Engineer: The target is an HTH cro/C1-type domain-containing protein from Flavobacteriales, possibly just one domain of it: MFTQEEIKGFKDELPLKGIQMIKSRTGISRPTIYKFLEGEEIRLHLAEKIWKEGWLIIQEMKEKRAELKRHAEEVLNKEY

The starting binder is an antibody Fv, numbered sequentially along each chain: VH: QVQLVQSGAEVKKPGSSVKVSCRASGGTSDYYTDSWVRQAPGQGLEWMGGIIYVDDYIHYAQKFQGRVTITADASTSTAYMELSSLRSEDTAVYYCARRDYRGSPHRVSINIYLEYWGQGTLVTVSS VL: AIRMTQSPSSVSASVGDRVTITCRASQSIFNSLAWYQQKPGKAPKLLIYSASSLQSGVPSRFSGSGSGTDFTLTISSLQPEDFATYYCQQYLLLPITFGPGTKVDIK

Structure prediction before any mutation:
């Protein structure tokens, strides 16, 4: 279903707590998420849930980082 | 400047158990994995398992499944590895080793390379 | 589990020599490879992670290259303190696995 290259790219983008976040949002067990990340065969519906939720987490973290950067720039742009 | 200090050498009889401790100091992050790696005399390195604190999860290498128990005591910053039903081929140096995830690439918790190592604990199994 | 091999099993070299050690994985591990140095009676020491990234405090004469299945560790000018055994290790899949080691001895 997913190539080893795609799974590697997915793992590289996940935050440190990415596995715990996926588990919390999907209810899928840690062993099953580990199997997916290792490229082992799991049921298709589970693989799709892990993939979808993982990319949502990645996008949310990028958006949060961008928001924090914008706020810091607003503070720094205030001249004394 | 994480330092890992292990318990002293042990001599054990076949069929008994050994529990090796590993006390950590100098680190402040809760984002790490502690692994146990052994090395038989004149042989290479063999990963036994690890405790992935951020995931509240322990992974055992299949070879040791059922004989090894890895635990930790957060109040003393100490990890433990207990190996049961000892045989002569379990004679080895046992290392604890830590991956600290602060600011490193490949940060998802299953990416385990070992940054800090204990001094090793020689376990000799003889009759 | 991913099998790791190393070549050569040992090498005799002189101070100042360029030493190259190879490591091969049984399947693609992309860049999920680390290198360790171990001296007799001591714990291993991490040299390189991500195939080519030098660990802090490691001399620049050590370098790593490769991706996929084939990797090399190079010591550009061997020093007396570099006589040791070197191990590669993959961290793409659990269980993590080590190569059998390459011993670098004085010629």
């Amino acid at each position: 279903m997913f190539t080893q290259e795609e799974i590697k790219g997915f793992k590289d983008e996940l935050p440190l707590k990415g596995i715990q976040m996926i588990k919390s949002r999907t209810g899928i067990s840690r062993p099953t998420i580990y199997k997916f990340l290792e490229g082992e065969e799991i049921r298709l519906h589970l693989a799709e849930k892990i993939w979808k939720e993982g990319w949502l987490i990645i996008q949310e973290m990028k958006e949060k980082r961008a928001e924090l950067k914008r706020h810091a720039e607003e503070v720094l742009n205030k001249e004394y | 400047q994480v330092q890992l200090v292990q318990s002293g050498a042990e001599v054990k009889k076949p069929g008994s158990s050994v529990k090796v401790s590993c006390r950590a100091s100098g680190g402040t992050s809760d984002y790490y994995t502690d692994s146990w790696v052994r090395q038989a005399p004149g042989q290479g390195l063999e990963w036994m398992g690890g405790i992935i604190y951020v995931d509240d999860y322990i992974h055992y290498a299949q070879k040791f499944q059922g004989r090894v128990t890895i635990t930790a005591d957060a109040s003393t910053s100490t990890a433990y590895m207990e190996l049961s039903s000892l045989r002569s081929e379990d004679t080895a140096v046992y290392y604890c080793a830590r991956r600290d995830y602060r600011g490193s690439p490949h940060r998802v918790s299953i990416n385990i390379y070992l940054e800090y190592w204990g001094q090793g604990t020689l376990v000799t199994v003889s009759s | 589990a991913i099998r790791m091999t190393q070549s050569p099993s040992s090498v005799s070299a002189s101070v100042g020599d360029r030493v190259t050690i190879t490591c091969r994985a049984s399947q693609s591990i992309f860049n999920s490879l680390a290198w360790y140095q171990q001296k007799p009676g001591k714990a291993p020491k991490l040299l390189i992670y991500s195939a080519s990234s030098l660990q802090s405090g490691v001399p620049s004469r050590f370098s790593g290259s490769g991706s996929g299945t084939d990797f090399t560790l190079t010591i550009s000018s061997l020093q007396p303190e570099d006589f040791a055994t070197y191990y590669c290790q993959q961290y793409l899949l659990l269980p993590i696995t080590f190569g059998p080691g390459t011993k670098v001895d004085i010629k």

How does it sit on the target?

Analyst: It has no reliably predicted placement, so there are no starting contacts to describe. All structures and binding effects here are computed estimates that experiments would have to confirm.

Engineer: What consequence do heavy-chain His106→Arg and Val108→Ser, with light-chain Phe30→Tyr, have for binding?

Analyst: Predicted binding becomes stronger, and a defined pose appears. In CDR-H3, Arg106 forms a salt bridge with target Glu13, though it also lies near the like charge of target Arg65. The small, polar Ser108 rests against target Asp12, and Tyr30 in CDR-L1 against target Lys8. More polar side chains plausibly suit this charged surface, but no single substitution can take the credit. This becomes the incumbent, the design that further steps build on.

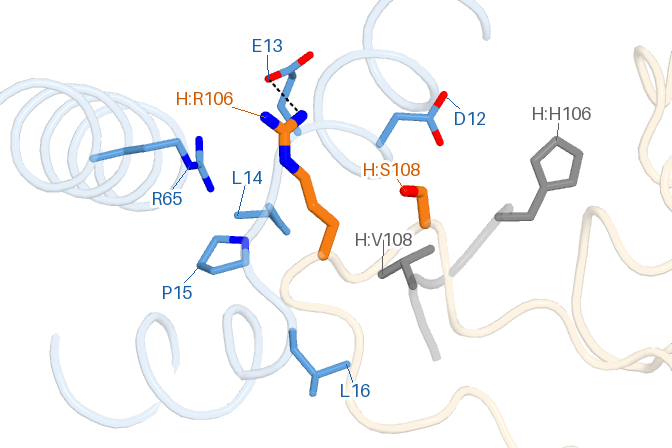
Heavy-chain Val108→Ser and His106→Arg near target Asp12, Glu13 and Arg65, with the old binder laid onto the new pose, old side chains gray, new ones orange and target residues blue. Dashes in these pictures mark polar contacts in a single prediction; the discussion ignores those that don't recur across predictions.

Engineer: Do heavy-chain Arg102→Tyr and light-chain Leu93→Arg and Ile96→Thr hurt or help?

Analyst: They are predicted to hurt, so the incumbent stays. In CDR-L3, Arg93 keeps leucine's contact with target Glu38 and adds a hydrogen bond to its backbone. Heavy-chain 102 and light-chain 96 have no stable target contact before or after. Elsewhere, heavy-chain Ser108 gains contact with target Lys11 and a hydrogen bond to Asp12, while light-chain Tyr30 leaves target Lys8. These mixed changes do not clearly explain the decline.

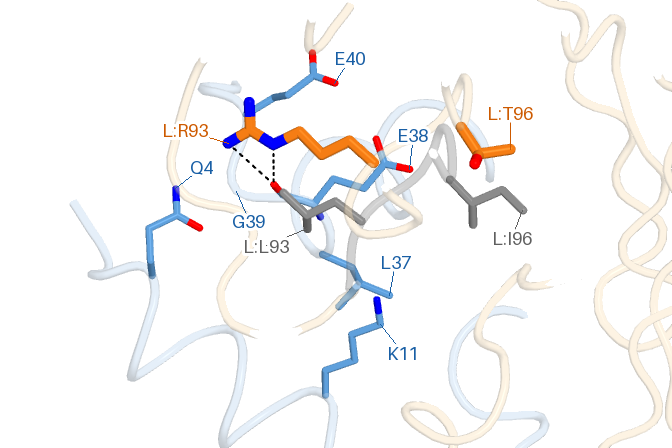
Light-chain Leu93→Arg and Ile96→Thr, with target Lys11, Leu37 and Glu38.

Engineer: Are heavy-chain Arg107→Val and light-chain Leu92→Phe expected to increase affinity?

Analyst: No, a large decrease is expected, and the pair is dropped. In the incumbent, heavy-chain Arg107 lies against target Leu14, Leu16 and Ile19, and hydrogen-bonds to target Tyr34 and the backbones of Leu14 and Leu16. Light-chain Leu92 touches target Lys8. The variant cannot be placed reliably, so which contacts survive, and which substitution is responsible, is unclear.

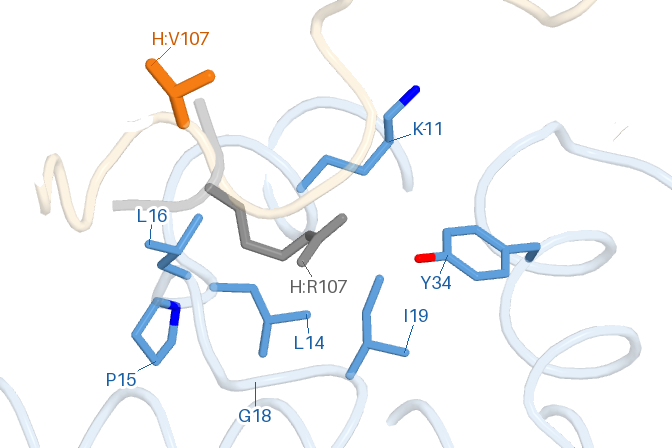
Heavy-chain Arg107→Val, with target Leu14, Leu16, Ile19 and Tyr34.

Engineer: So if I introduce heavy-chain Pro105→Gly and light-chain Leu93→Arg, does binding go down?

Analyst: Yes, predicted binding drops, and the incumbent stands. Beforehand, Pro105 in CDR-H3 shares a backbone hydrogen bond with target Leu16, and light-chain Leu93 meets target Glu38. Afterwards the pose is uncertain. Arg93 now features in two unfavorable steps, which casts suspicion on it without isolating it.

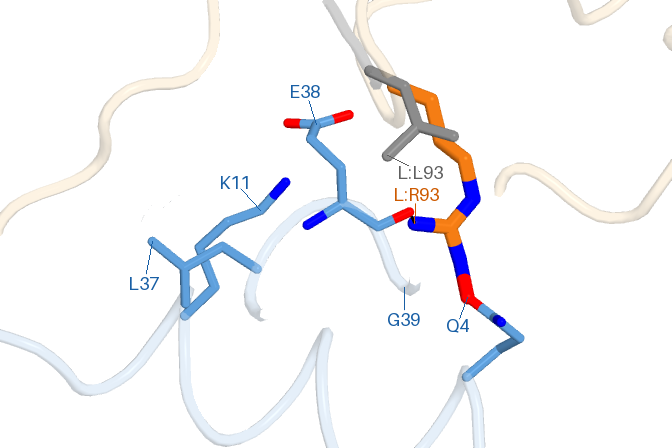
Light-chain Leu93→Arg, with target Leu37, Glu38 and Gly39.

Engineer: With heavy-chain Asp56→Glu and light-chain Tyr30→Arg, would you call the result a stronger or weaker binder?

Analyst: Much weaker in the prediction, so neither is kept. Asp56 in CDR-H2 only grazes target Arg30, while light-chain Tyr30 lies against target Lys8. An arginine beside that lysine could be repelled, but the variant has no dependable pose to support the idea.

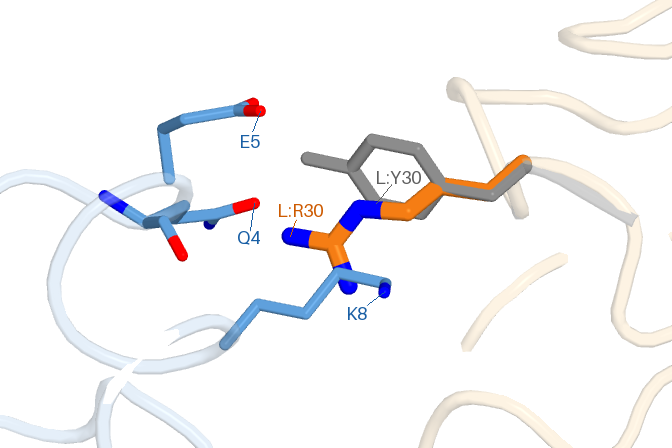
Light-chain Tyr30→Arg near target Gln4, Glu5 and Lys8, with the variant laid onto the earlier design's pose.

Engineer: What do heavy-chain Arg106→Pro and light-chain Tyr30→Phe do to binding?

Analyst: Modelled binding becomes weaker, and the incumbent remains. Heavy-chain Pro106 touches target Asp12 but gives up the salt bridge to Glu13. Light-chain Phe30 contacts target Gln4 and Glu5 as well as Lys8, and heavy-chain Ile110 gains target Lys11, Tyr34 and Leu37. The added packing apparently fails to make up for removing arginine's charge, tyrosine's hydroxyl or both.

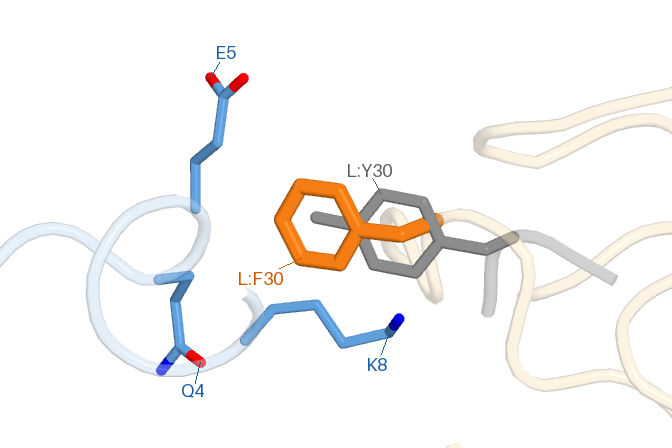
Light-chain Tyr30→Phe, with target Gln4, Glu5 and Lys8.

Engineer: Tell me whether heavy-chain Pro105→Met and Arg107→Glu hurt or help.

Analyst: They hurt predicted binding and are discarded. Both positions hold the target backbone around Leu14 and Leu16 in the incumbent, whereas the variant has no settled placement. Glutamate's charge may be poorly suited to the hydrophobic patch of target Leu14, Leu16 and Ile19, and methionine adds bulk nearby. Either could contribute.

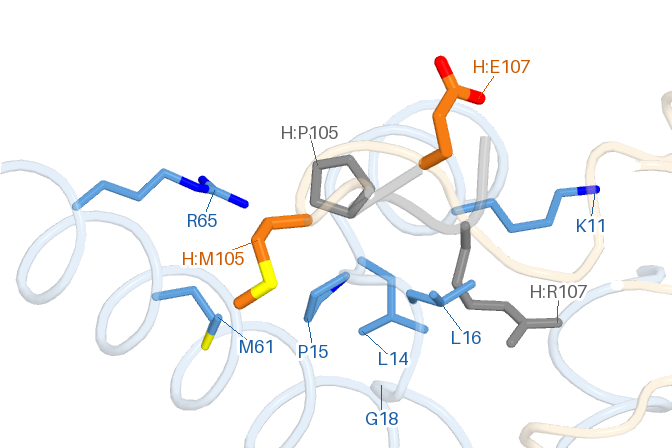
Heavy-chain Arg107→Glu and Pro105→Met, with target Leu14, Pro15 and Leu16.

Engineer: Should I expect heavy-chain Pro105→Gly with light-chain Leu92→Phe to increase affinity?

Analyst: Yes, an increase is expected, and this becomes the incumbent. Heavy-chain Gly105 only brushes target Pro15 and Leu16, where proline has a backbone hydrogen bond. Light-chain Phe92 meets target Lys8, as leucine does. Glycine may let the loop relax, and a ring offers lysine a broad surface, but the contacts show no obvious gain. Each substitution also appears in an earlier losing step, so its partners seem to matter.

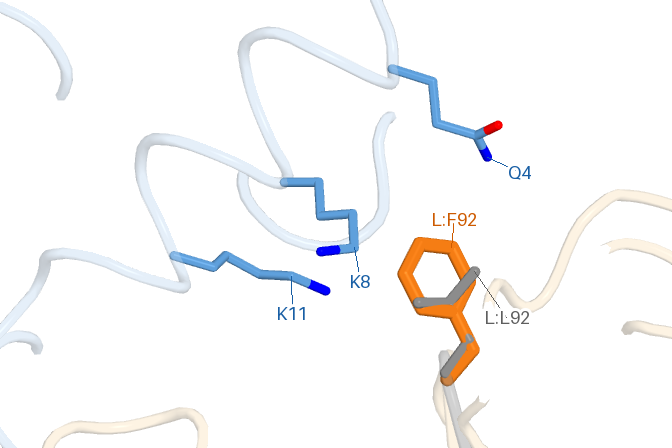
Light-chain Leu92→Phe, with target Gln4, Lys8 and Lys11.

Engineer: If I now introduce heavy-chain Arg107→Val and Ile112→Tyr, does binding go down?

Analyst: No, predicted binding goes up sharply, and both join the incumbent. Heavy-chain Val107 loses arginine's hydrogen bonds to target Tyr34 and Leu16, but pairs its backbone with target Lys11 as well as Leu14. It nestles among target Lys11, Leu14, Leu16, Ile19 and Leu37, a largely nonpolar site that plausibly suits a compact hydrophobe. Heavy-chain 112 makes no lasting target contact either way.

In CDR-H2, Asp55 gains a salt bridge to target Arg30, and Tyr57 a hydrogen bond to target Glu38, while heavy-chain Tyr31 and Val54 leave target Leu16. Val107 with light-chain Phe92 fares badly in the third step, so any benefit seems to depend on heavy-chain Gly105, Tyr112 or both.

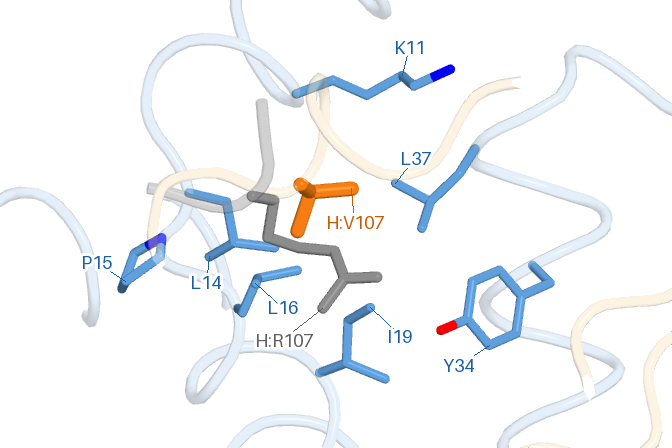
Heavy-chain Arg107→Val, with target Lys11, Leu14, Leu16, Ile19 and Leu37.

Engineer: Would heavy-chain Ile52→Tyr and Ser108→Thr make a stronger or weaker binder?

Analyst: A far weaker one, as modelled, so the incumbent holds. Tyr52 in CDR-H2 keeps isoleucine's contact with target Tyr34 and adds a hydrogen bond to the target's Leu16 backbone. Heavy-chain Thr108 retains the bond to target Asp12 but loses serine's backbone pairing with Lys11. Heavy-chain Tyr57 and His59 gain other packing but lose their hydrogen bonds to target Glu38. The extra bulk may shift the overall fit.

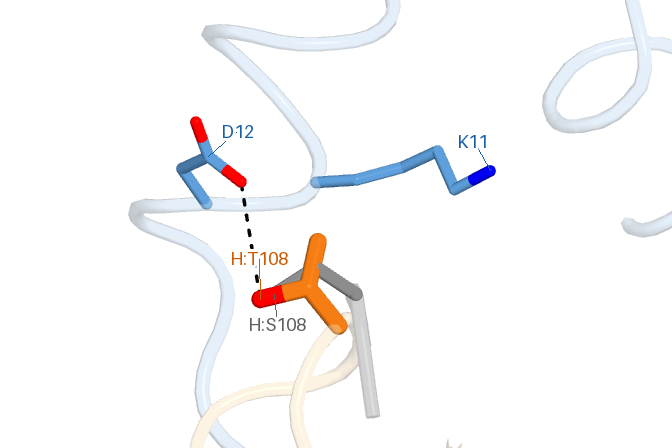
Heavy-chain Ser108→Thr, with target Lys11 and Asp12.

Engineer: What is the consequence of heavy-chain Arg106→His together with Ser108→Thr?

Analyst: Computed binding becomes much weaker, and neither carries forward. Heavy-chain His106 lies along target Asp12, Glu13 and Leu14 but lacks arginine's hydrogen bond to the Glu13 backbone. Heavy-chain Thr108 is well bonded to target Lys11 and Asp12, yet heavy-chain Tyr57 and His59 again lose their bonds to target Glu38. Threonine is common to both steps, so its extra methyl is a suspect, though unproven.

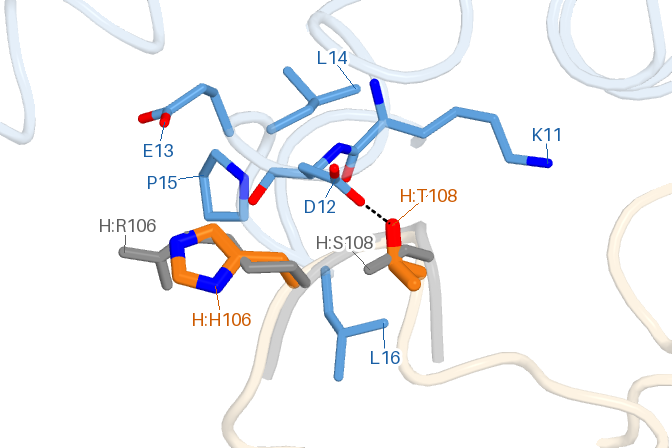
Heavy-chain Arg106→His and Ser108→Thr, with target Lys11, Asp12, Glu13 and Leu14.

Engineer: Does heavy-chain Asp55→Asn with light-chain Tyr30→Gly hurt or help?

Analyst: It is predicted to hurt badly, leaving the incumbent in place. Heavy-chain Asp55 has a salt bridge to target Arg30 and a hydrogen bond to target Tyr34, and neutral asparagine holds neither. Light-chain Gly30 has no side chain to lay against target Lys8. The heavy-chain bonds to target Glu38 also go. Both the lost charge and the lost ring are plausible causes.

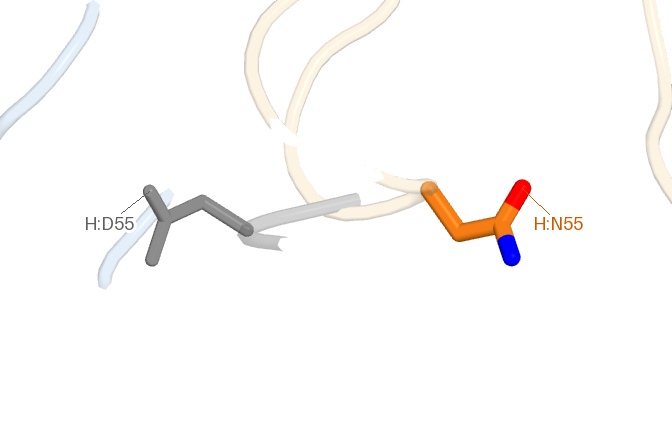
Heavy-chain Asp55→Asn, with the old binder laid onto the new pose and no target residue close enough to draw.

Engineer: Are heavy-chain Asp34→Phe and light-chain Ile96→Thr expected to raise affinity?

Analyst: Yes, a rise is expected, and both enter the incumbent. Neither position, in CDR-H1 and CDR-L3 respectively, makes a persistent target contact before or after, so the contacts do not explain it. An indirect effect on how the loops are supported is possible.

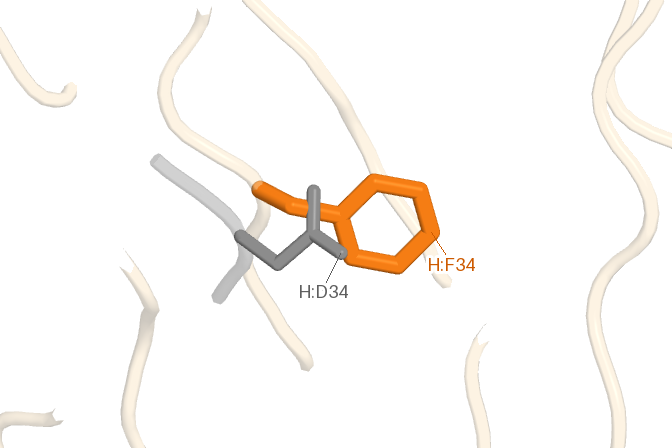
Heavy-chain Asp34→Phe, with no target residue near enough to show.

Engineer: If I introduce heavy-chain Tyr101→Phe with light-chain Phe92→Tyr and Leu94→Asn, does binding go down?

Analyst: Yes, it drops steeply in the prediction, and the incumbent is unchanged. Phe101 in CDR-H3 still rests on target Leu16. In CDR-L3, Tyr92 keeps target Lys8 but loses Gln4, and Asn94 replaces leucine's packing against target Glu38 with a hydrogen bond. Such a bond competes with water and may be worth less than the packing, but the three effects cannot be separated.

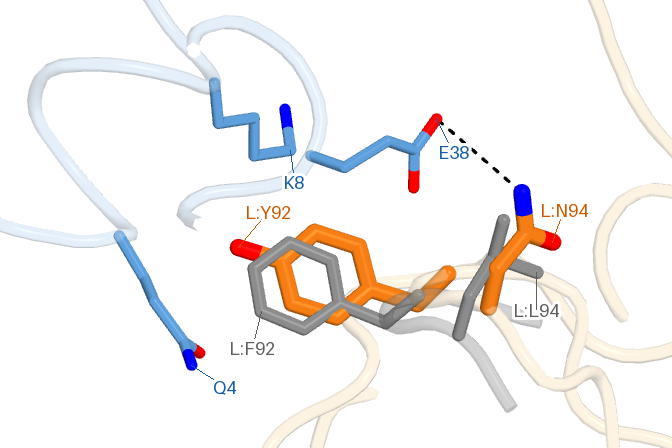
Light-chain Phe92→Tyr and Leu94→Asn, with target Gln4, Lys8 and Glu38.

Engineer: With heavy-chain Ser108→Val and light-chain Leu94→Asn, would you call the binder stronger or weaker?

Analyst: Far weaker, by prediction, so both are set aside. Valine lacks the hydroxyl that suits heavy-chain Ser108 to its hydrogen-bond partner, target Asp12. Asparagine removes the nonpolar surface that light-chain Leu94 presents to target Glu38. Either loss might matter, but the variant's pose is too uncertain to tell.

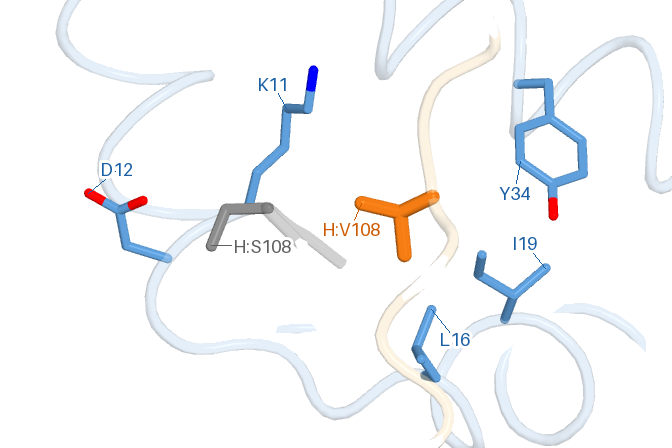
Heavy-chain Ser108→Val near target Lys11 and Asp12, with the variant laid onto the earlier design's pose.

Engineer: Which design comes out best overall?

Analyst: The incumbent from the thirteenth step, which has a confidently modelled interface and far better predicted binding than the start. It carries heavy-chain Asp34→Phe, Pro105→Gly, His106→Arg, Arg107→Val, Val108→Ser and Ile112→Tyr, with light-chain Phe30→Tyr, Leu92→Phe and Ile96→Thr.

Its sequence is: VH: QVQLVQSGAEVKKPGSSVKVSCRASGGTSDYYTFSWVRQAPGQGLEWMGGIIYVDDYIHYAQKFQGRVTITADASTSTAYMELSSLRSEDTAVYYCARRDYRGSGRVSSINYYLEYWGQGTLVTVSS VL: AIRMTQSPSSVSASVGDRVTITCRASQSIYNSLAWYQQKPGKAPKLLIYSASSLQSGVPSRFSGSGSGTDFTLTISSLQPEDFATYYCQQYFLLPTTFGPGTKVDIK

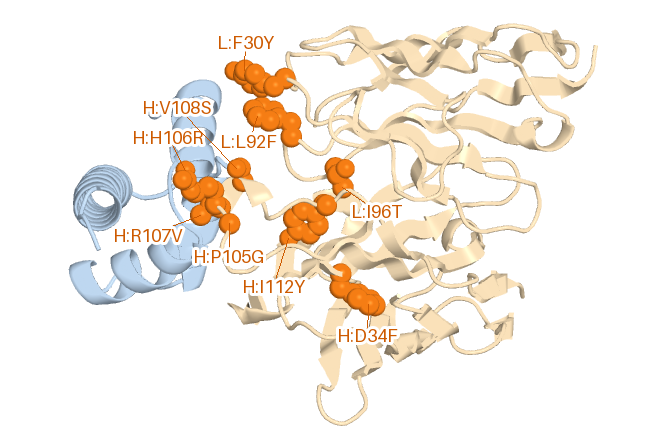
The whole final complex, with the target pale blue, the binder pale orange and side chains that differ from the start as orange spheres.

Engineer: What does this target want from a binder?

Analyst: The predictions favor a CDR-H3 whose backbone pairs with the target's at Lys11, Leu14 and Leu16. On the heavy chain, that goes with flexible Gly105, Arg106 beside target Glu13, compact Val107 in the hydrophobic patch, and small Ser108 bonding to target Asp12. Heavy-chain Tyr101 and Ile110 cover target Leu16.

Around that core, they favor a negative charge at heavy-chain 55 for target Arg30, with heavy-chain Ile52 and Tyr57 against target Tyr34. On the light chain, they favor aromatic Tyr30 and Phe92 against target Lys8, and nonpolar Leu94 against target Glu38.

They disfavor combinations that enlarge heavy-chain Ser108, replace Arg106, neutralize Asp55 or put glutamate at 107, and those with arginine at light-chain 30 or 93, glycine at 30 or asparagine at 94. All of these preferences come from grouped substitutions, so a residue that fails in one setting may still be useful in another.